The surface covered by this antibody runs from the end of a helix near the target's N-terminus, through the adjoining loop, and across to residues that lie much later in the sequence. The target is a bacterial protein, possibly a single domain of one, with weak similarity to a toxin, and the binder is an Fv made of heavy-chain and light-chain variable domains.

Target sequence: MEFNWSDDKNNLLLELRNVCFEDVVTSISNGKLLNIEKNPSKNFDNQYCLVVEISHYVYVVPFIKDKDLFFLKTIFPSRKQTKKYLGG

Starting design: VH: QVQLQQSGPRLVRPSQTLSLTCAISGDSVSNTLASWSWIRQSPSRGLEWLGRTFYHSRWRNDYAVSVKSRITVNPDTSRNQFTLQLNSVTPEDTALYYCARPPGGGAATAFGYWGQGTLVTVSS VL: QSALTQPASVSGSPGQSITISCTGTSSNIGGYEDVTWYQQHPDKAPKVLLYYGFERRSGVSSRFSGSKSGNTASLTISGLQAEDQADYHCSSFSSSSGAVFGGGTKLTVL

This is the structural model for those sequences.
Amino acid sequence: MEFNWSDDKNNLLLELRNVCFEDVVTSISNGKLLNIEKNPSKNFDNQYCLVVEISHYVYVVPFIKDKDLFFLKTIFPSRKQTKKYLGG
Amino acid sequence: QVQLQQSGPRLVRPSQTLSLTCAISGDSVSNTLASWSWIRQSPSRGLEWLGRTFYHSRWRNDYAVSVKSRITVNPDTSRNQFTLQLNSVTPEDTALYYCARPPGGGAATAFGYWGQGTLVTVSS
Amino acid sequence: QSALTQPASVSGSPGQSITISCTGTSSNIGGYEDVTWYQQHPDKAPKVLLYYGFERRSGVSSRFSGSKSGNTASLTISGLQAEDQADYHCSSFSSSSGAVFGGGTKLTVL
């Protein structure tokens, strides 16, 4: 898997959520990709999201896929997914 | 449980530096899931976020444009605390100052833990 | 002048529902999902009620709910109770700072 993203969005995520796309890549490399789900939100162009654990919390990462390239669009913390996968 | 305890002088003269300290218990200032902010409150301006420090790969700072030229927020890992320095104060800097931390869960621009508040008066 | 506009005061009777508005611009509320609502009783620090515009913090009553449309976020308090009498603040992300706040709304329970 190859990953790319907007550098401006990456810096904004640090400001908004104290996470960045490198954290997502690192977590996937460490076996913390929990699922790939269809995105139900009308606010996203893509149809799928990565569900990843970062530092004991679960995040939802919408992406667009082109062949083996995953363009990551944003990172959402998810209390619901954290309860589902981590029990709390 | 995360608790924030403030200390520092309550009277500062104009042109001097306002310095406050926020001691952290129940968490580490180096916690990569947290950030450490100063917020002030006054009758004329309400609540105003001033700046923060946090650790992500390296120590980082974000400061409000209105005070960016005068503010420094520093961590102190050995004492598990962080500080505010606001230079060249005027009476308009008179306010109730809070230190604050996000509630967690990636909500870095929300503030779920607050210090007790320090009313700082800037007067000659 | 606050970056976000809230009504200075609202009032309601016990059992009623009230709504507090928070209006910004496309550079804050309109551009980001990161809207937070706080309750502040006299002489106390603000307490988070909702973040991300609608997500209640653990331990916050379901009587508190939030919504957002365009540049306006709203806090609704249903089943109004005497202890709800307080100041209410909204905040949003702004590209020029980490958070910007509304001027606050004093809620009186009659």

Residues are numbered sequentially along each chain, without an antibody numbering scheme. Every structure and every effect on binding described here comes from computation, not experiment.

In the starting model, light-chain Y32, D34 and F93 gather around target L16, while heavy-chain R52 and the backbone of heavy-chain A34 hydrogen-bond to target N18. Each variant is made from, and compared with, the best design so far, called the working design.

When heavy-chain H56N and light-chain D34A are introduced, the complex is predicted to be weaker. The histidine lies against target L14 and C20 and hydrogen-bonds to target D23, and the aspartate touches target L16 and forms a salt bridge with target R17. The variant cannot be placed reliably on the target. Alanine cannot keep the salt bridge, but either mutation may contribute.

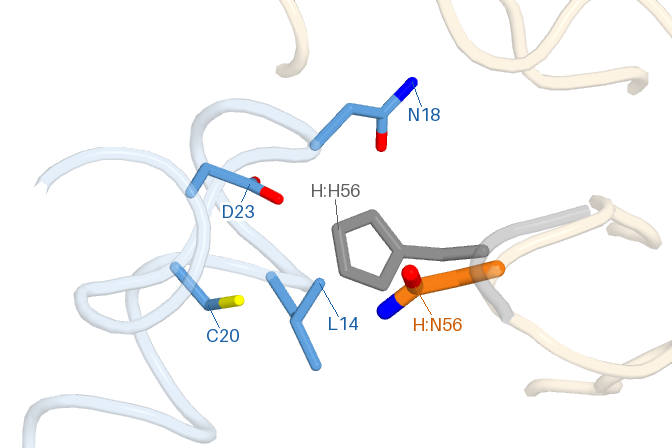
Heavy-chain H56N is overlaid on the working design's pose, with the old side chain gray, the new one orange and target L14, N18, C20 and D23 blue. Here and below, any dashes link polar atoms that lie close in one sampled model; a bond that most other predictions lack is treated as absent in the text.

With heavy-chain G105K and A107K, predicted binding goes down. Both original residues, in CDR-H3, only graze the target, the glycine at Y57 and P77 and the alanine at L16. No dependable model shows where the lysines go, although added positive charge may suit a site containing target R17 and R79 poorly.

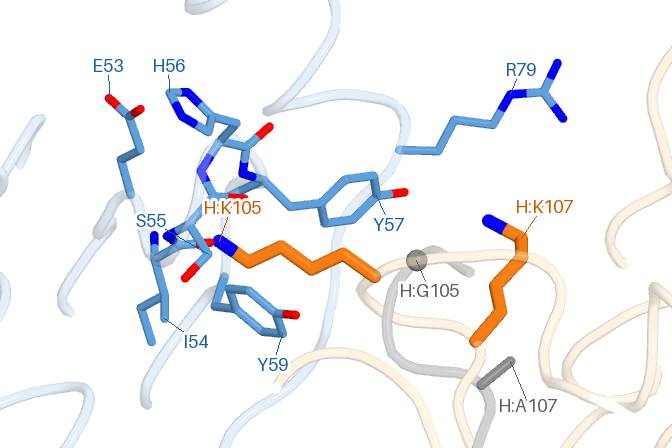
Heavy-chain G105K and A107K are overlaid on the working design's pose near target S55, Y57, Y59 and R79.

Relative to the working design, light-chain F93M seems to disfavor complex formation in the calculations. This CDR-L3 phenylalanine rests on L12, E15 and L16 of the target helix. The methionine's contacts are uncertain, but a flexible chain plausibly covers that patch less well than a rigid ring.

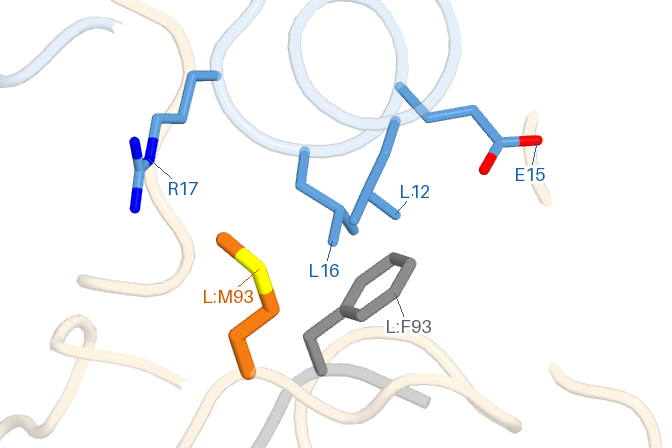
Light-chain F93M is shown with target L12, E15, L16 and R17.

The variant carrying heavy-chain S35I and light-chain D34I is predicted to bind less strongly than the working design. The serine only brushes target N18, whereas the aspartate engages target L16 and R17. With the new arrangement unresolved, loss of the charge pair with R17 is a likely cost, and crowding near N18 a possible one.

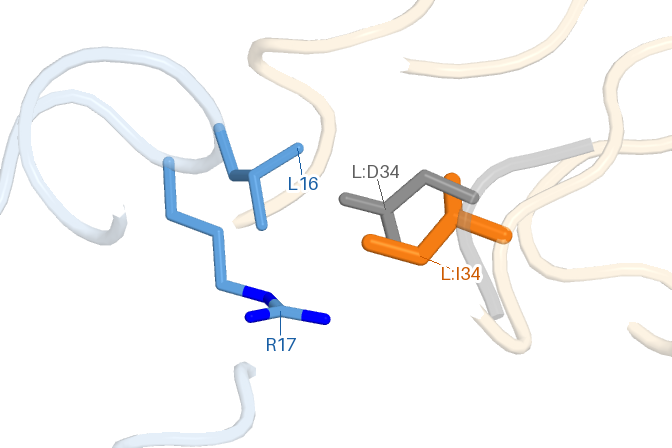
Light-chain D34I is superposed on the working design's pose beside target L16 and R17.

Heavy-chain T32N and H56R leave the antibody a weaker predicted binder. The threonine has only marginal contact with target N18, while the histidine fits among target L14, C20 and D23. Arginine could in principle pair with D23, but no trustworthy pose supports this, and the compact ring may simply fit better.

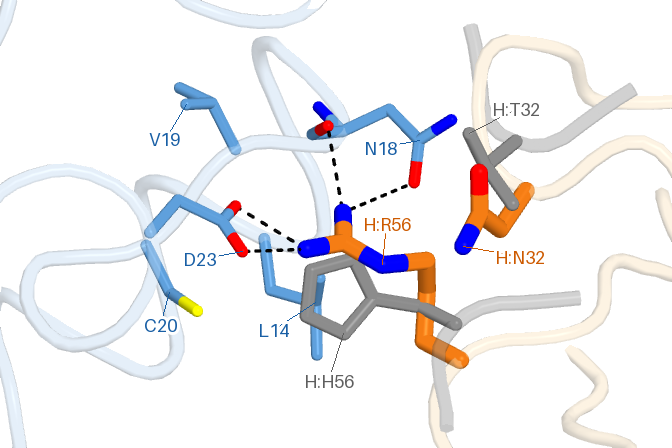
Heavy-chain H56R and T32N appear with target L14, N18, V19, C20 and D23.

When heavy-chain R52V is introduced, the modelled complex is weaker. This CDR-H2 arginine hydrogen-bonds to target N18, which the short, nonpolar side chain of valine cannot do. That probably accounts for the loss, although the variant's geometry remains undetermined.

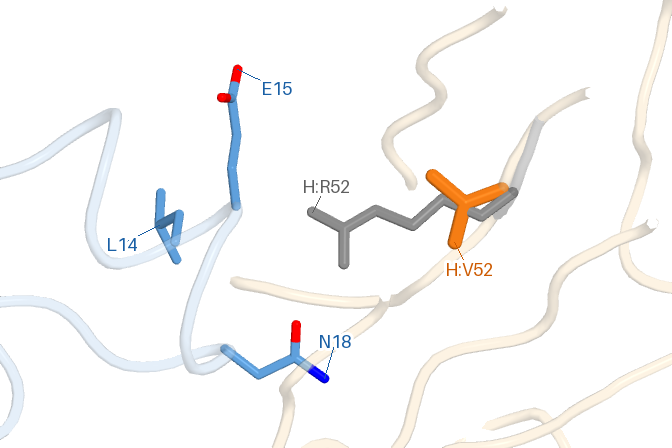
Heavy-chain R52V is overlaid on the working design's pose near target L14, E15 and N18.

With heavy-chain L33A and G105F, predicted binding goes up. The leucine's packing against target S55 dwindles to glancing contact with S55 and N18, but the phenylalanine settles against target Y57, which glycine hardly reached. The backbone of heavy-chain G106 also gains a hydrogen bond to target R17. Covering the tyrosine is a plausible source of the gain, though neither mutation is tested alone. Both enter the working design.

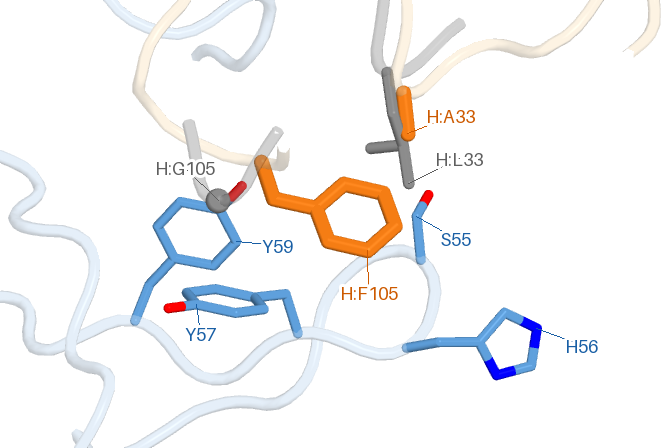
Heavy-chain G105F and L33A are shown with target S55, H56, Y57 and Y59.

Relative to this working design, light-chain R56Y is predicted to disfavor complex formation strongly. The CDR-L2 arginine has no persistent target contact in this background, and the tyrosine gains one with target R79. However, the bond from heavy-chain G106 to target R17 disappears, as does the packing of light-chain Y32 on target L16. A peripheral contact appears to come at the expense of central ones.

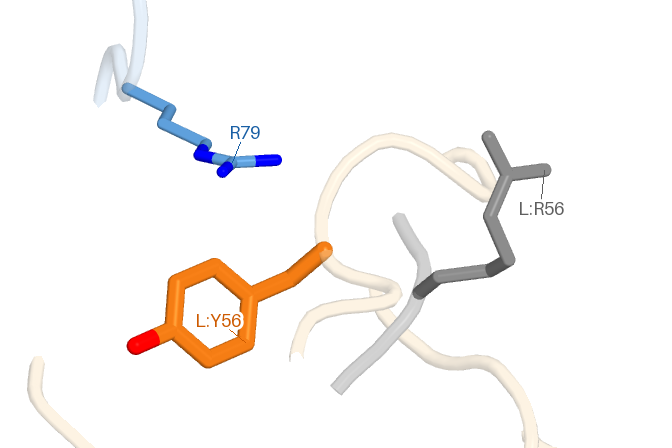
Light-chain R56Y is drawn beside target R79.

The light-chain Y51Q variant is expected to bind less strongly than the working design. This framework tyrosine hydrogen-bonds to target R79, whereas glutamine makes no lasting contact. Heavy-chain R52 gains packing against target E15, but heavy-chain G106 releases target R17 and light-chain Y32 leaves target L16, suggesting that the disturbance spreads beyond the mutated site.

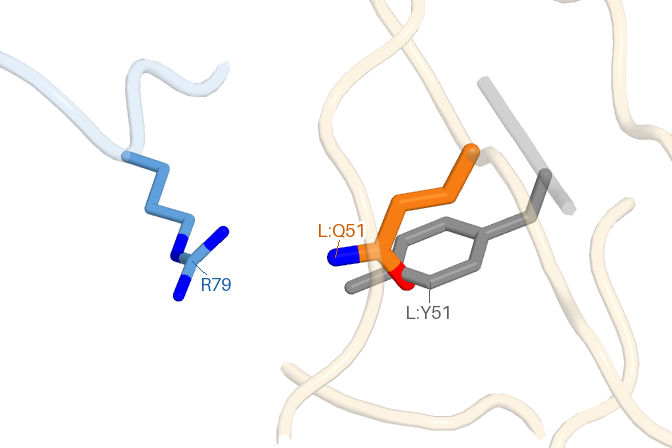
Light-chain Y51Q is shown with target R79.

Heavy-chain S35R and light-chain Y51N leave the antibody a much weaker binder in the prediction. No credible bound arrangement emerges. Arginine may be too large where serine just meets target N18, and asparagine may fail to replace the tyrosine's bond to target R79, but the two effects cannot be separated.

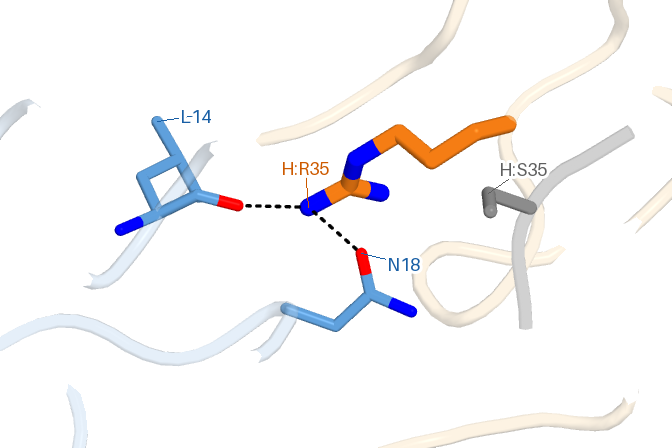
Heavy-chain S35R appears with target L14 and N18.

When heavy-chain F105P is introduced, the predicted complex is much tighter. Proline keeps the phenylalanine's contact with target Y57, and new packing appears between heavy-chain F54 and target N18 and between light-chain Y52 and target F76. Because proline restricts the backbone, it may hold CDR-H3 in a shape that seats both chains better. The mutation is carried forward.

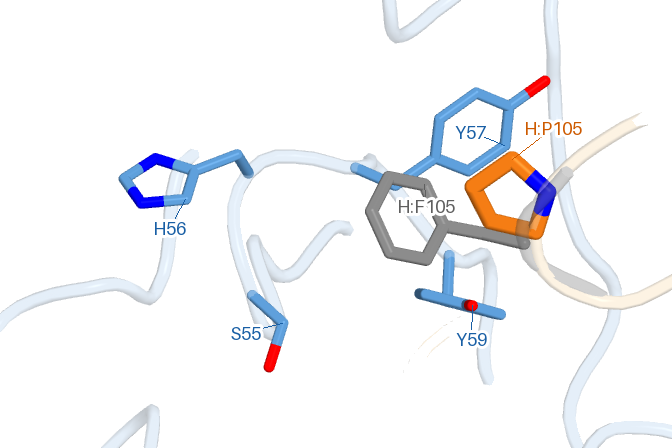
Heavy-chain F105P is shown with target S55, H56, Y57 and Y59.

With heavy-chain G106D, computed binding drops sharply. The glycine hydrogen-bonds to target R17 through its backbone, and the aspartate variant has no well-defined pose. Although an acid might seem to complement the arginine, this position probably needs the small size or backbone freedom of glycine.

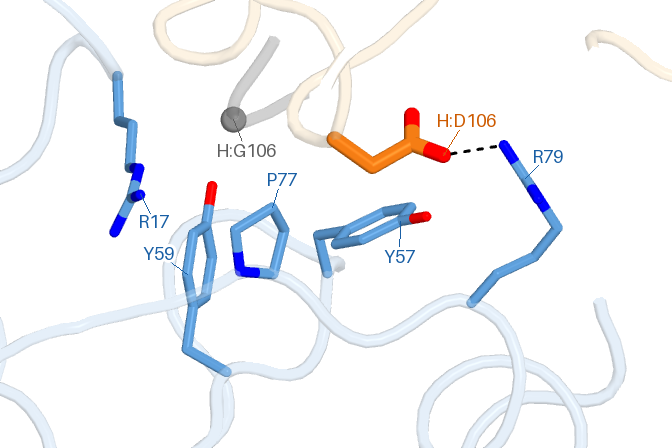
Heavy-chain G106D is drawn among target R17, Y57, Y59, P77 and R79.

Relative to the working design, light-chain N28D seems to disfavor the modelled complex greatly. Neither residue makes sustained contact with the target, yet the bond between heavy-chain G106 and target R17 is lost. The contacts do not explain how this CDR-L1 mutation has so large an effect.

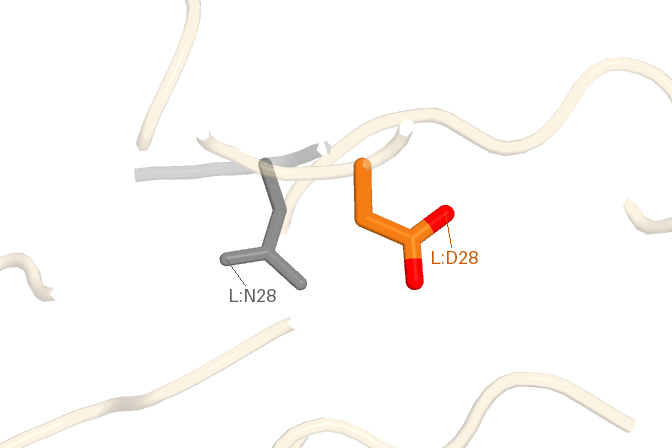
Light-chain N28D is shown with no target residue near enough to draw.

The variant with heavy-chain P105W and T109V is predicted to bind far less strongly than the working design. Position 105 still meets target Y57, and position 109 still meets target L16. Heavy-chain R52 shifts its hydrogen bond from the backbone of target L14 to that of E15, and the heavy-chain G106 backbone gains a bond to target Y59. These changes hardly explain the large loss, which may instead reflect removal of the proline's constraint.

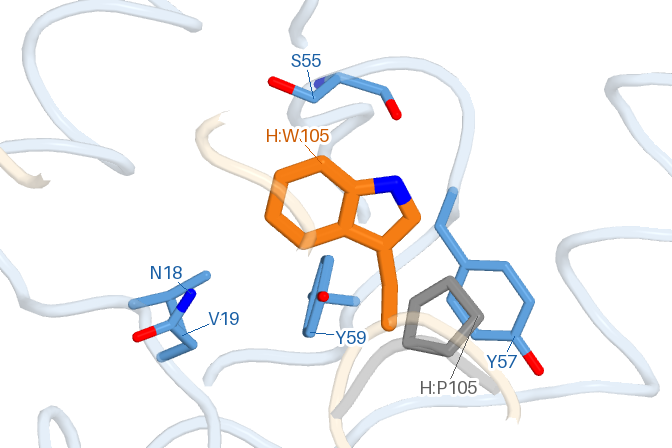
Heavy-chain P105W appears with target N18, V19, S55, Y57 and Y59.

Heavy-chain A107L and light-chain Y51D leave the antibody a stronger predicted binder. Where alanine skimmed target L16, leucine lies against target P77, and the aspartate replaces the tyrosine's hydrogen bond to target R79 with a salt bridge. Heavy-chain A108 gains packing on target L16, while light-chain Y52 loses target P77 and the light-chain R56 backbone loses a bond it makes to R79 in the working design. Nonpolar burial and charge pairing may both contribute, and both mutations are retained.

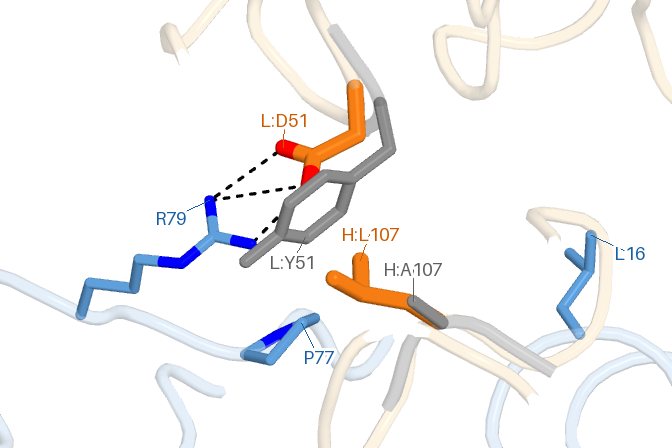
Heavy-chain A107L and light-chain Y51D are shown with target L16, P77 and R79.

When heavy-chain G106D is introduced into this updated working design, the computed complex is much weaker. The glycine's backbone still bonds to target R17, and its replacement again cannot be positioned with confidence. The apparent need for glycine thus survives the change at the neighboring residue.

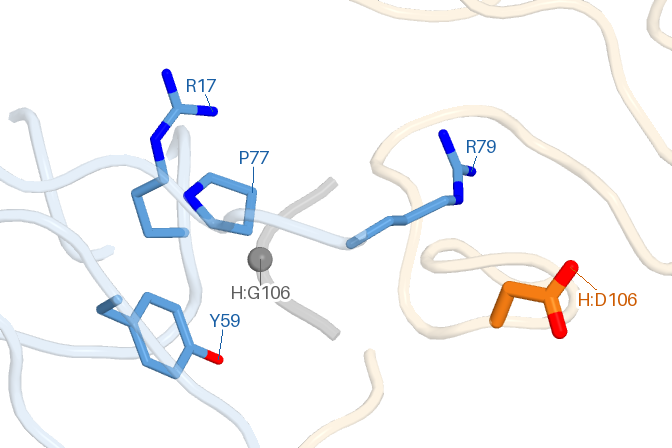
Heavy-chain G106D is superposed on the working design's pose near target R17, Y59, P77 and R79.

With heavy-chain F54M and light-chain F93H, predicted binding goes down. Methionine preserves the contact with target N18, and histidine keeps target L12 and L16 but loses E15. Heavy-chain R52 gives up its hydrogen bonds to target N18 and the L14 backbone, turning to the E15 backbone instead. A smaller, more polar ring on the helix and the displaced arginine are both plausible causes.

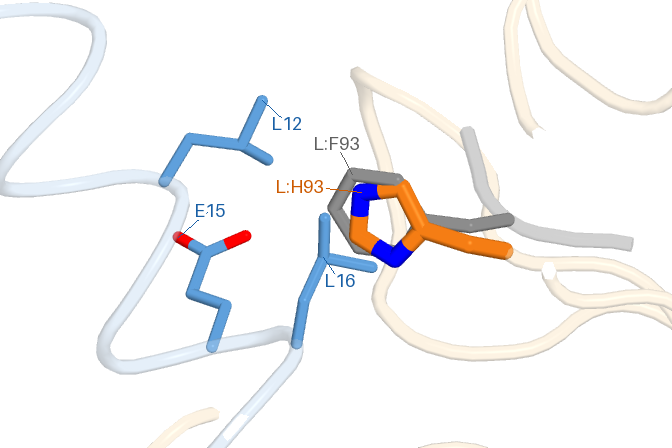
Light-chain F93H is drawn with target L12, E15 and L16.

Relative to the working design, heavy-chain P105K and T109G are predicted to disfavor complex formation markedly. The proline and threonine rest on target Y57 and L16, respectively, and the model is too uncertain to assign contacts to their replacements. Both mutations should loosen CDR-H3, and glycine also removes a side chain from beside L16.

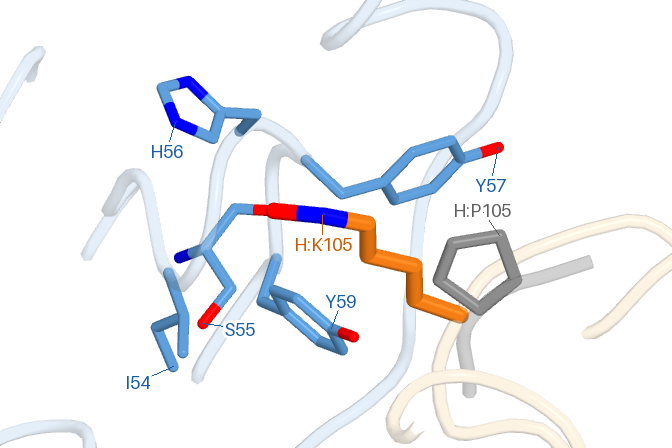
Heavy-chain P105K is shown with target I54, S55, H56, Y57 and Y59.

The best design overall carries heavy-chain L33A, G105P and A107L together with light-chain Y51D. Its interface is modelled with confidence, and it is predicted to bind far more strongly than the starting design.

Final design: VH: QVQLQQSGPRLVRPSQTLSLTCAISGDSVSNTAASWSWIRQSPSRGLEWLGRTFYHSRWRNDYAVSVKSRITVNPDTSRNQFTLQLNSVTPEDTALYYCARPPGPGLATAFGYWGQGTLVTVSS VL: QSALTQPASVSGSPGQSITISCTGTSSNIGGYEDVTWYQQHPDKAPKVLLDYGFERRSGVSSRFSGSKSGNTASLTISGLQAEDQADYHCSSFSSSSGAVFGGGTKLTVL

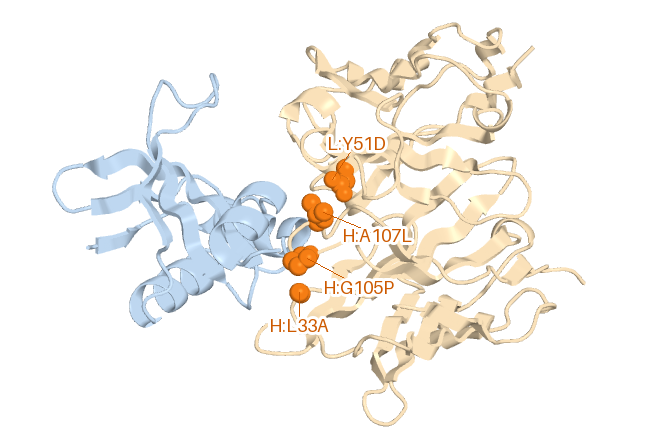
The whole final complex is shown with the target pale blue, the binder pale orange and the side chains that differ from the start as orange spheres.

The predictions favor a binder that surrounds target L16 and satisfies the polar residues following it. Aromatic rings at light-chain 32 and 93 cover target L12 and L16, joined at L16 by heavy-chain A108 and T109. Target R17 takes an acid at light-chain 34 and the backbone of a glycine at heavy-chain 106. Target N18 is held by heavy-chain R52, F54 and the A34 backbone, while heavy-chain H56 spans target L14 and D23. Against target Y57, proline is the most favored residue tried at heavy-chain 105. A leucine at heavy-chain 107 for target P77 and an aspartate at light-chain 51 for target R79, which also pairs with light-chain E55, are favored in combination.

The predictions argue against aspartate at heavy-chain 106 or light-chain 28, and against replacing heavy-chain R52 or light-chain F93. Evidence from paired mutations also discourages lysines in CDR-H3, bulk at heavy-chain 35, and loss of heavy-chain H56 or light-chain D34. An added contact at the rim, such as that of tyrosine at light-chain 56, is best avoided when it comes with a poorer fit around target L16 and R17.